# A nanobody at the surface of a bacterial SCP orthologue domain

Our starting design is a nanobody that sits across several strands of its target and a neighbouring proline-containing loop. The target is a bacterial SCP orthologue domain-containing protein from Actinomycetes. Every structure and binding outcome here is a computed prediction, with nothing measured at the bench.

Here is the target: MARRRIDPADGTLALAAWRRDPTGVGRKTLATAVRFTLEELGERAPGNSVEVRVPPFGVTQCIPGPRHTRGTPPNVVETDPATWLALATAGTTWERAMADGAIDASGTRADLGAVLPLFSGA

And the starting nanobody: QLQLVESGGGLVQAGGSLRLSCTASGSFELMGWFRQGPGKEREFVAVISKRGGITYYVDSVKGRFTISRDNAKNTLYLQMNSLKSEDTAVYYCAATRDYYDYDFDYWGKGTRVTVSS

Backbone model:
Amino acid sequence: MARRRIDPADGTLALAAWRRDPTGVGRKTLATAVRFTLEELGERAPGNSVEVRVPPFGVTQCIPGPRHTRGTPPNVVETDPATWLALATAGTTWERAMADGAIDASGTRADLGAVLPLFSGA
Amino acid sequence: QLQLVESGGGLVQAGGSLRLSCTASGSFELMGWFRQGPGKEREFVAVISKRGGITYYVDSVKGRFTISRDNAKNTLYLQMNSLKSEDTAVYYCAATRDYYDYDFDYWGKGTRVTVSS
């Protein structure tokens, strides 16, 4: 289960600040936005079938579904912070980010296309 | 006891280059560099993940510094180009073994970089 660290009001403000100035927000605001959106993913698609990593700021588990069997690799998605926030806010699509090489996805279920974006008009 | 040992620091003229290394006694999921300049607090420089090689840099070093790692050797590198006097600092290797703990728990003793004008 992903840890809950972000007050929703703080997360919403951080995400709004990032959307207004994606390259100019400070590290604290960026981290808050990443963590908030990862927590939102875990709430909207609860489960333990996929691990989503956004170094250095956060990680969560998500997606209902069958357990991976012992001896198989876990399903892991890893992205940089800018790519993650773009995915979460409809700035790019899962397919576009994969084609651009911006996502490292491993495992047969490491596909978040059906659950993204998390915020499309905010 | 897990340890991080930095090397490669020294005196260099502005515009010059240095390559820092950090040898770890074990494997870490995230490794990175921090620095502390004279009279300043320690600040983040760069991080790199083990699995995907995802990197993140502080803005002041983007385009000049390159972080990399050799997972087979448990070694982290920082290639520092176009050095400025503002880059003068003690550089610390830092690492964590657990993605669920975003603070870096392991620290080297540091290697000093002095950039002369």
């Amino acid at each position: 289960m992903a840890r809950r660290r972000i007050d929703p009001a703080d997360g919403t403000l951080a995400l709004a600040a990032w959307r207004r100035d994606p390259t100019g927000v400070g590290r604290k605001t960026l981290a808050t936005a990443v963590r908030f959106t990862l927590e939102e993913l875990g709430e909207r698609a609860p489960g333990n079938s996929v691990e989503v990593r956004v170094p250095p700021f956060g990680v969560t588990q998500c997606i209902p579904g069958p357990r991976h069997t012992r001896g198989t690799p876990p399903n892991v998605v890893e992205t940089d912070p800018a790519t993650w926030l773009a995915l979460a806010t409809a700035g790019t699509t899962w397919e576009r980010a994969m084609a651009d090489g911006a996502i490292d996805a491993s495992g047969t279920r490491a596909d978040l296309g059906a659950v993204l974006p998390l915020f499309s008009g905010a | 006891q897990l340890q991080l040992v930095e090397s490669g620091g020294g005196l260099v003229q502005a515009g010059g280059s240095l390559r820092l290394s950090c040898t770890a006694s074990g494997s870490f999921e995230l490794m990175g560099w921090f620095r502390q300049g004279p009279g300043k607090e320690r600040e983040f420089v760069a991080v790199i993940s083990k699995r995907g090689g995802i990197t993140y840099y502080v803005d002041s070093v983007k385009g000049r510094f390159t972080i990399s790692r050799d997972n087979a050797k448990n070694t982290l590198y920082l290639q520092m180009n176009s050095l400025k006097s503002e880059d003068t600092a003690v550089y610390y290797c830092a690492a964590t073994r657990d993605y669920y703990d975003y603070d870096f728990d392991y620290w080297g003793k540091g290697t000093r970089v002095t950039v002369s004008s």

Numbering runs sequentially along each chain, without an antibody scheme. The binder's framework residues Val47 and Tyr56 rest on target Pro56. From the second binding loop, CDR2, Ile54 lies against target Pro55, Glu78, Thr79 and Asp80. From the third, CDR3, Tyr99 meets target Arg53, while Tyr102 covers target Phe57 through Val59.

We compare each mutant with the parent sequence, the best design up to that point.

## CDR2 and the acidic strands

We begin with p.Gly53Arg+p.Asp101Asn, and predicted binding is improved. Binder Gly53 only grazes target Glu78, whereas arginine lies against target Asp104 and forms a salt bridge. Binder Ile54 also reaches Asp104, Ser49 loses its hydrogen bond to target Glu78, and Arg51 leaves target Val76 and the like-charged target Arg53. Position 101, in CDR3, has no lasting contact either way. The salt bridge is a plausible cause, though the mutations are not separated. Both enter the parent sequence.

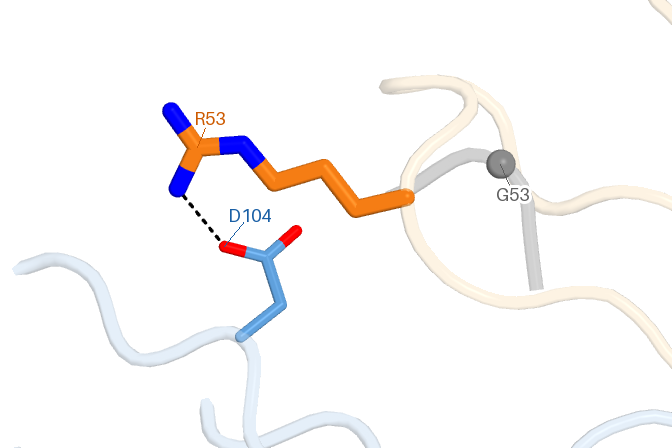
Here is p.Gly53Arg beside target Asp104, with the old side chain gray, the new one orange and the target blue. Only one of the repeated predictions is pictured each time, with dashes for its possible hydrogen bonds; some don't hold up in repeat predictions, and the text doesn't count them.

With p.Arg53Glu, predicted binding is sharply reduced. The mutant has no reliable pose, so we cannot read its contacts. It does put a negative charge where arginine pairs with target Asp104, probably turning attraction into repulsion. We keep arginine.

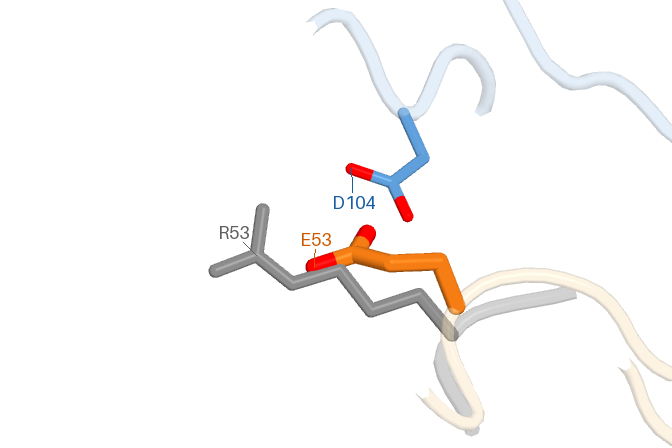
Overlaid on the parent pose, p.Arg53Glu appears with target Asp104.

Next comes p.Arg51Tyr+p.Tyr100Lys, and predicted binding is greatly reduced. In the parent sequence, Arg51 forms a salt bridge with target Asp104 and a hydrogen bond with Ser106, while binder Tyr100 hydrogen-bonds to target Glu51 and Gln61. The mutant cannot be placed with confidence. Tyrosine cannot replace that salt bridge, but this pair alone does not tell us which mutation matters.

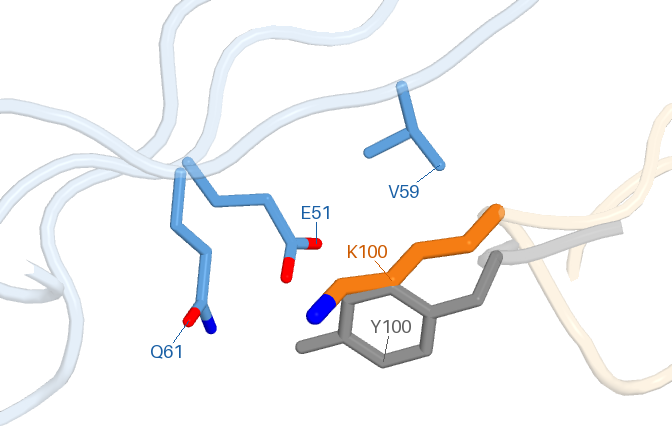
Target Glu51, Val59 and Gln61 accompany p.Tyr100Lys, overlaid on the parent pose.

## Around the target's proline pair

For p.Val47Tyr+p.Ser49Thr, predicted binding is strongly reduced. Binder Val47 fits against target Pro55 and Pro56, and Ser49, early in CDR2, brushes target Glu78. No dependable pose emerges afterwards. A tyrosine ring may be too large for valine's space, although that remains an inference.

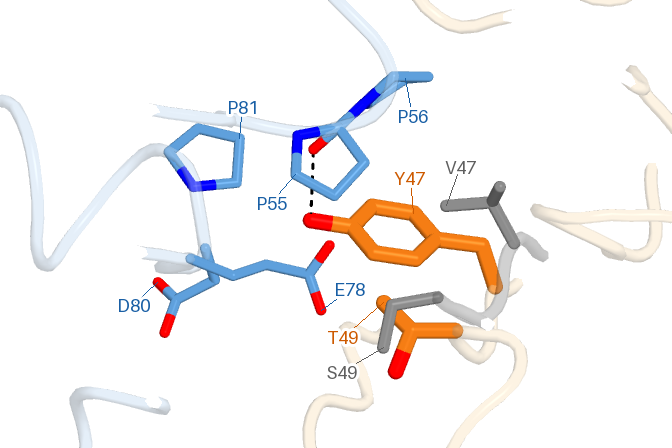
We see p.Val47Tyr+p.Ser49Thr with target Pro55, Pro56, Glu78, Asp80 and Pro81.

The mutant p.Leu30Ile+p.Tyr102Leu leaves predicted binding much reduced. Binder Leu30, in CDR1, rests on both target prolines, and Tyr102 on target Phe57 and Gly58. The replacements are hydrophobic, yet the pose becomes uncertain, which suggests that shape matters at one or both sites.

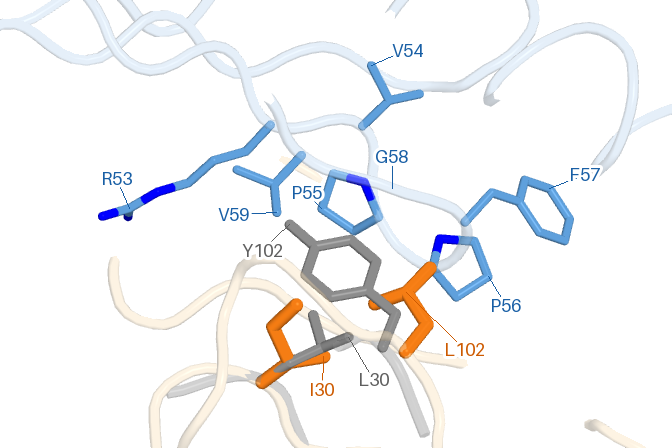
Overlaid on the parent pose, p.Leu30Ile+p.Tyr102Leu appears with target Arg53 through Val59.

With p.Arg53Ser+p.Ile54Arg, predicted binding is severely reduced, and the nanobody has no clear placement. Serine gives up the salt bridge to target Asp104. Arginine replaces a compact isoleucine nestled against target Pro55, Glu78, Thr79, Asp80 and Asp104. Either loss could be responsible, and moving the positive charge one position along does not compensate.

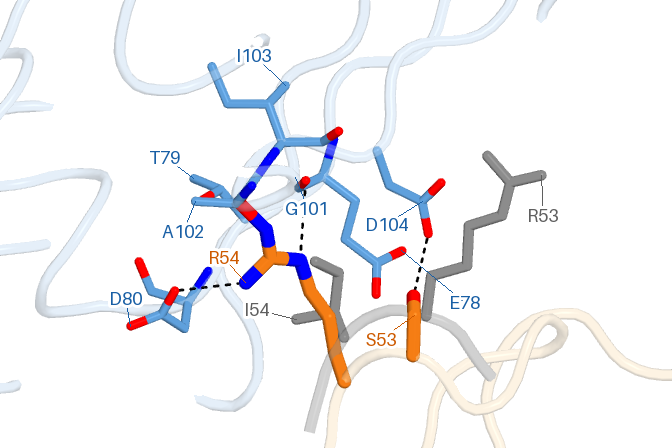
Here p.Arg53Ser+p.Ile54Arg is drawn with target Glu78 through Asp80 and Gly101 through Asp104.

## The CDR3 tyrosines and their CDR2 partners

Now take p.Tyr100Thr: predicted binding is essentially unchanged. The tyrosine lies against target Glu51, Val59 and Gln61, with hydrogen bonds to the polar pair, while threonine just brushes Val59. Those attractive-looking contacts apparently add little. The parent sequence stays as it is.

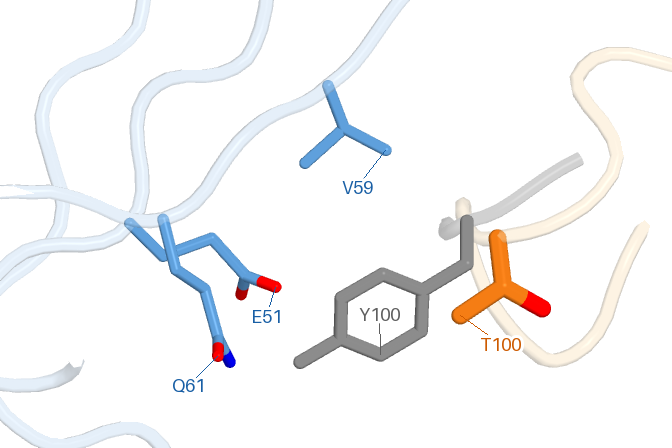
This is p.Tyr100Thr with target Glu51, Val59 and Gln61.

At the end of CDR2, p.Thr55His gives reduced predicted binding. Threonine and histidine both only skim target Asp80, so the contacts do not explain the drop. Threonine stays.

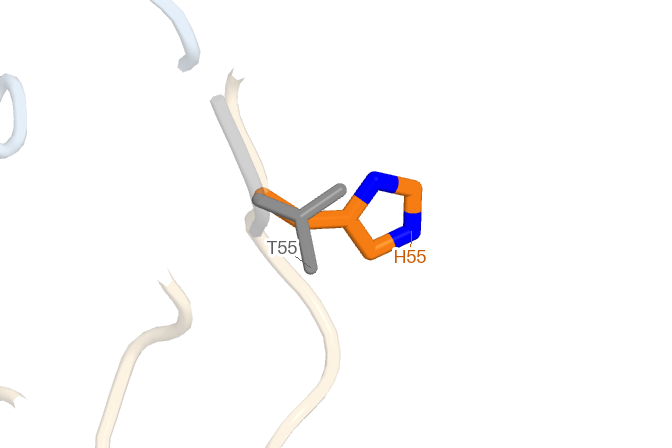
The mutation p.Thr55His is shown with no target residue close enough to draw.

For p.Ser49Tyr+p.Tyr100Leu, predicted binding is sharply reduced, with no trustworthy pose. Leucine cannot make Tyr100's side-chain hydrogen bonds, but we have seen threonine do without them. Suspicion therefore leans toward binder position 49, where a large ring replaces a small serine beside target Glu78.

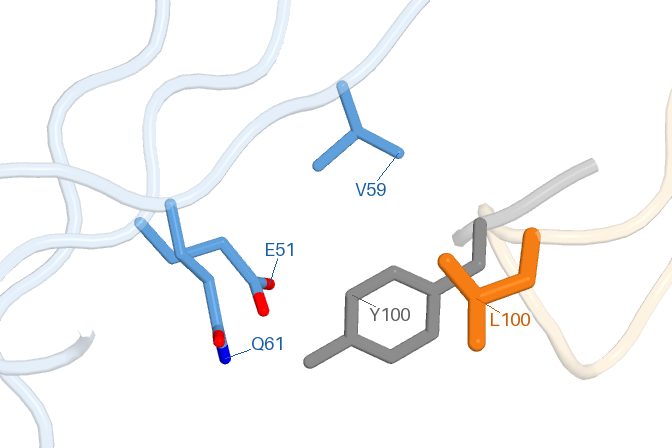
Overlaid on the parent pose, p.Tyr100Leu appears with target Glu51, Val59 and Gln61.

With p.Arg51Asn+p.Tyr100Gly, predicted binding is reduced. Binder Asn51 hydrogen-bonds to target Asp104, but the salt bridge and the bond to target Ser106 are gone. Glycine retains only a glancing contact with target Val59. The lost charge is a likely contributor, though glycine could also loosen CDR3.

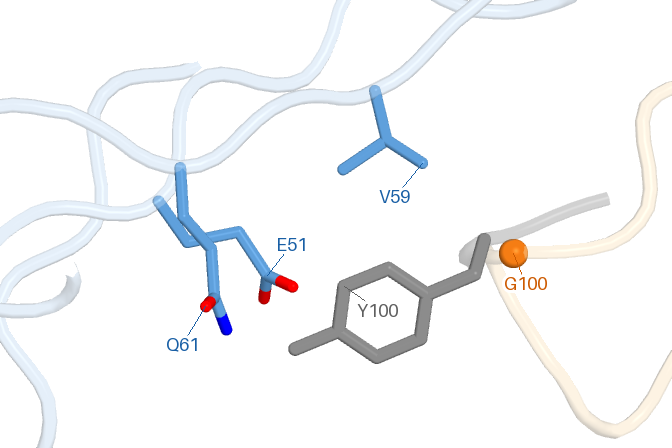
Target Glu51, Val59 and Gln61 are drawn with p.Tyr100Gly.

Further along CDR3, p.Tyr102Met gives improved predicted binding. Tyrosine covers target Phe57 and Gly58; methionine keeps Gly58 and trades Phe57 for Pro55 and Pro56. Its flexible, unbranched side chain may mould itself better to those nonpolar rings. Met102 joins the parent sequence.

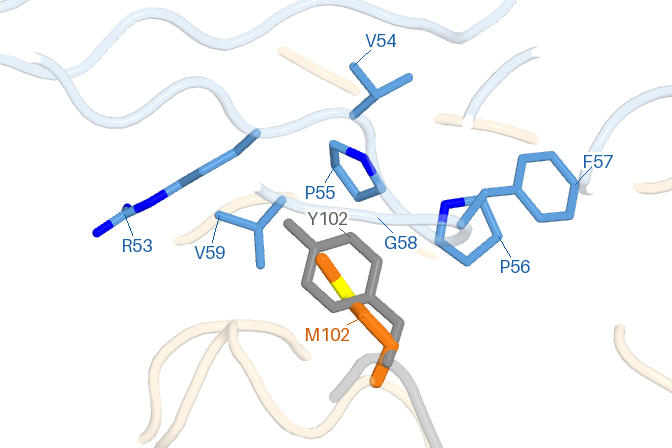
We see p.Tyr102Met with target Arg53 through Val59.

## Charged and polar positions across the loops

For p.Arg51Asn+p.Tyr99Asp, predicted binding is greatly reduced, and the pose is unresolved. Asparagine again removes a salt bridge to target Asp104. Binder Tyr99 leans on target Arg53 and hydrogen-bonds to target Glu78, so aspartate removes a ring and may bring like charges together. Both mutations could contribute.

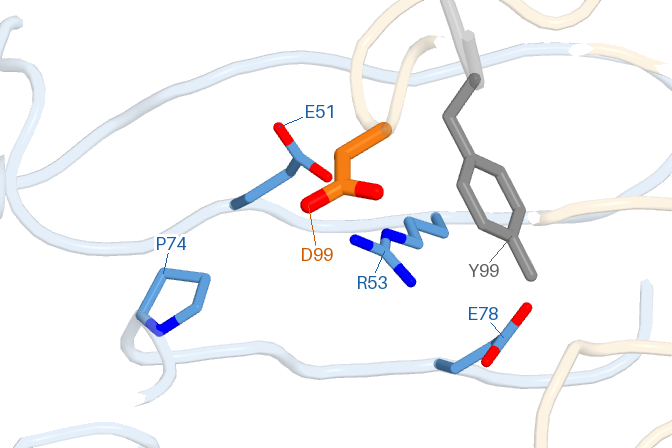
Here is p.Tyr99Asp with target Glu51, Arg53, Pro74 and Glu78.

The pair p.Glu29Asp+p.Arg53Tyr leaves predicted binding strongly reduced, without a credible pose. Binder Glu29, which grazes target Arg53, becomes shorter. The binder's own Arg53 loses the charge that pairs with target Asp104. This fits a need for positive charge there, without isolating it.

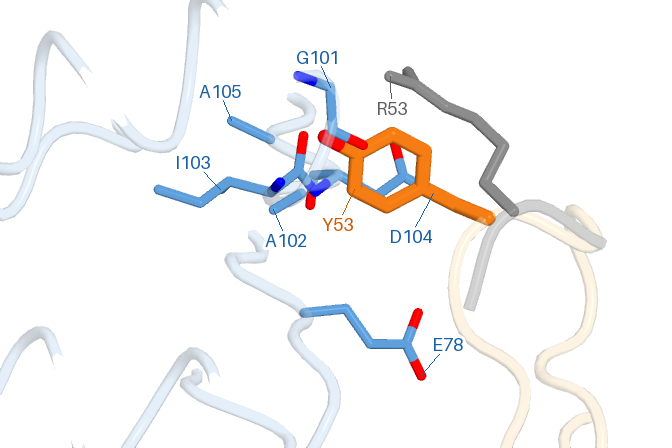
Overlaid on the parent pose, p.Arg53Tyr appears with target Glu78 and Gly101 through Ala105.

With p.Asp98Arg, predicted binding is severely reduced. Binder Asp98 has no persistent target contact, yet the mutant cannot be reliably positioned. The contacts offer no explanation; perhaps aspartate supports the shape of CDR3.

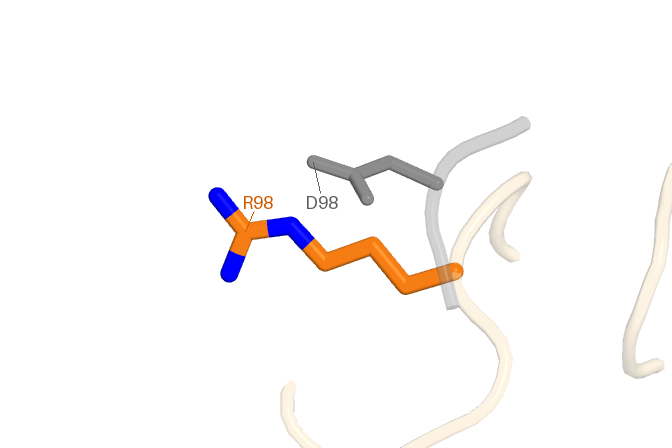
This view shows p.Asp98Arg, with no target residue near enough to include.

Now p.Ser49Thr+p.Tyr100Lys: predicted binding is improved, and both mutations are carried forward. Threonine, with its extra methyl group, settles against target Glu78, which serine only brushes. Lysine gives up tyrosine's hydrogen bonds and just skims target Val59. Meanwhile, binder Met102 gains contact with target Arg53 and Phe57, and Tyr99 loses its hydrogen bond to target Glu78.

Closer packing may explain the gain, though we cannot divide the credit. Each mutation appears earlier in a pair that fares badly, which points toward their partners there, p.Val47Tyr and p.Arg51Tyr. Remember, however, that the parent sequence has since acquired Met102.

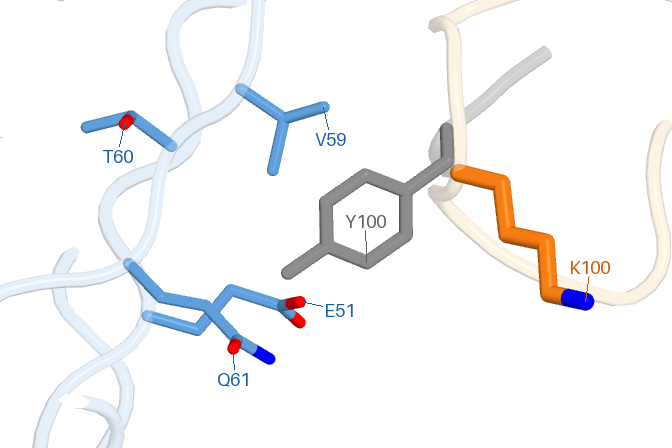
Here p.Tyr100Lys is drawn with target Glu51, Val59, Thr60 and Gln61.

## From the framework to CDR2 and CDR1

With p.Val47Thr+p.Arg51His, predicted binding is reduced. The more polar threonine keeps valine's contact with target Pro55 but loses Pro56. Histidine scarcely reaches target Asp104, and the salt bridge disappears. Binder Tyr99 regains its hydrogen bond to target Glu78, apparently too little to compensate.

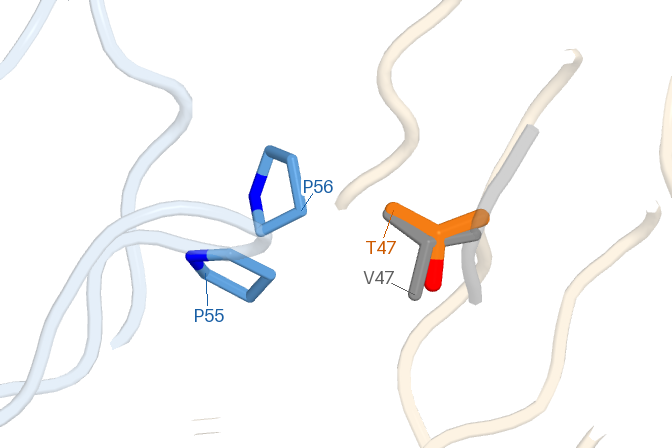
Target Pro55 and Pro56 appear beside p.Val47Thr.

On its own, p.Arg51His also gives reduced predicted binding. The same salt bridge is lost and the same Tyr99 hydrogen bond returns. This isolates binder position 51: histidine, shorter and mostly neutral, seems a poor partner for target Asp104. It leaves the separate effect of p.Val47Thr unknown.

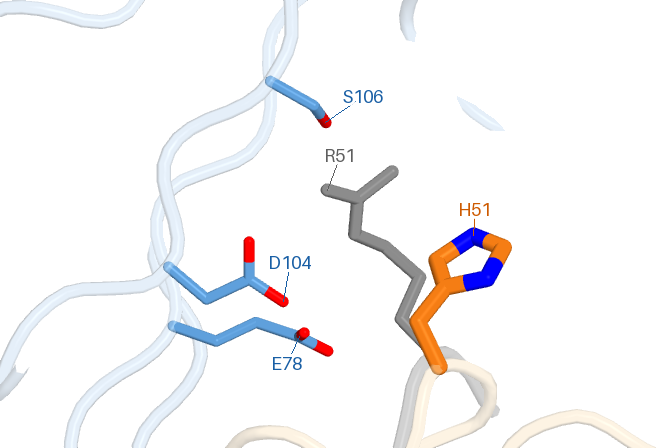
We see p.Arg51His with target Glu78, Asp104 and Ser106.

For p.Leu30Met+p.Ile54Arg, predicted binding is much reduced, and no convincing pose remains. Binder Leu30 normally touches target Pro55, while Ile54 lies across target Glu78 through Asp80 and Asp104. Both mutants carrying Arg54 fare badly, suggesting that this site needs a snug fit despite its acidic neighbours. Neither tests that mutation alone.

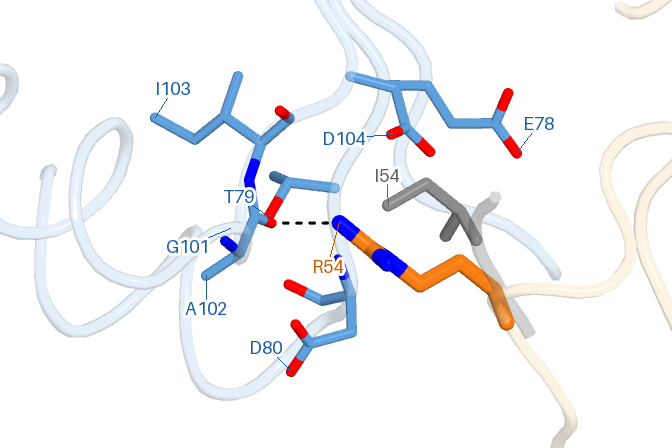
This is p.Ile54Arg with target Glu78 through Asp80 and Gly101 through Asp104.

With p.Phe28Met+p.Thr96Ile, in CDR1 and CDR3, predicted binding is improved, and we keep both. Neither position has a stable target contact before or after. Elsewhere, binder Glu29 gains a salt bridge to target Arg53, binder Tyr99 reaches target Val59, and binder Met102 loses touch with target Arg53. The benefit may be indirect, through how the loops sit, and we cannot assign it to either mutation.

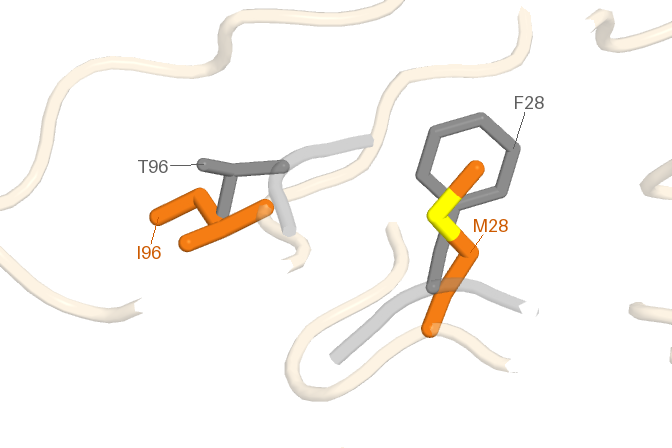
The pair p.Phe28Met+p.Thr96Ile is shown with no target residue close enough to draw.

## The whole interface

The best design overall carries p.Phe28Met+p.Ser49Thr+p.Gly53Arg+p.Thr96Ile+p.Tyr100Lys+p.Asp101Asn+p.Tyr102Met. Its predicted binding is greatly improved over the start, and its interface is modelled with confidence.

Its sequence is: QLQLVESGGGLVQAGGSLRLSCTASGSMELMGWFRQGPGKEREFVAVITKRGRITYYVDSVKGRFTISRDNAKNTLYLQMNSLKSEDTAVYYCAAIRDYKNMDFDYWGKGTRVTVSS

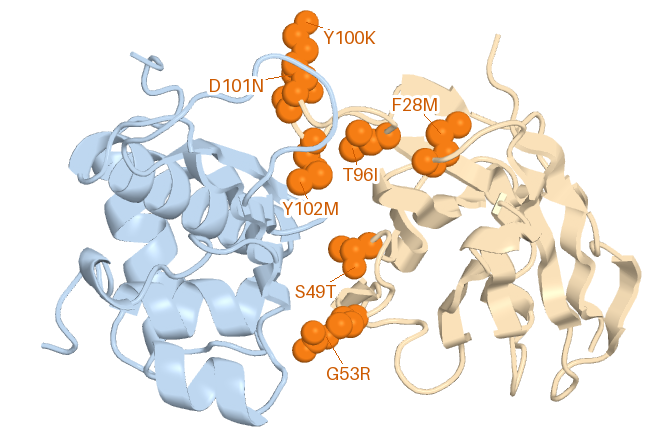
The whole final complex shows the target in pale blue, the binder in pale orange and the side chains that differ from the start as orange spheres.

So what does this target want? The predictions favor arginines at binder positions 51 and 53, both paired with target Asp104, alongside compact Ile54 and small Thr49 against target Glu78. They favor a largely nonpolar cover for the target's proline pair, built from binder Leu30, Phe44, Val47, Tyr56 and flexible Met102. Target Arg53 is met by the acid of binder Glu29 and the ring of Tyr99. Binder position 100 appears more forgiving, while Met28 and Ile96 are favored as a pair without direct contact.

The predictions argue against removing either arginine's charge, putting arginine at binder position 98, or putting histidine at 55. More tentatively, since the evidence comes from paired mutations, they disfavor bulky rings at 47 and 49, arginine at 54 and aspartate at 99.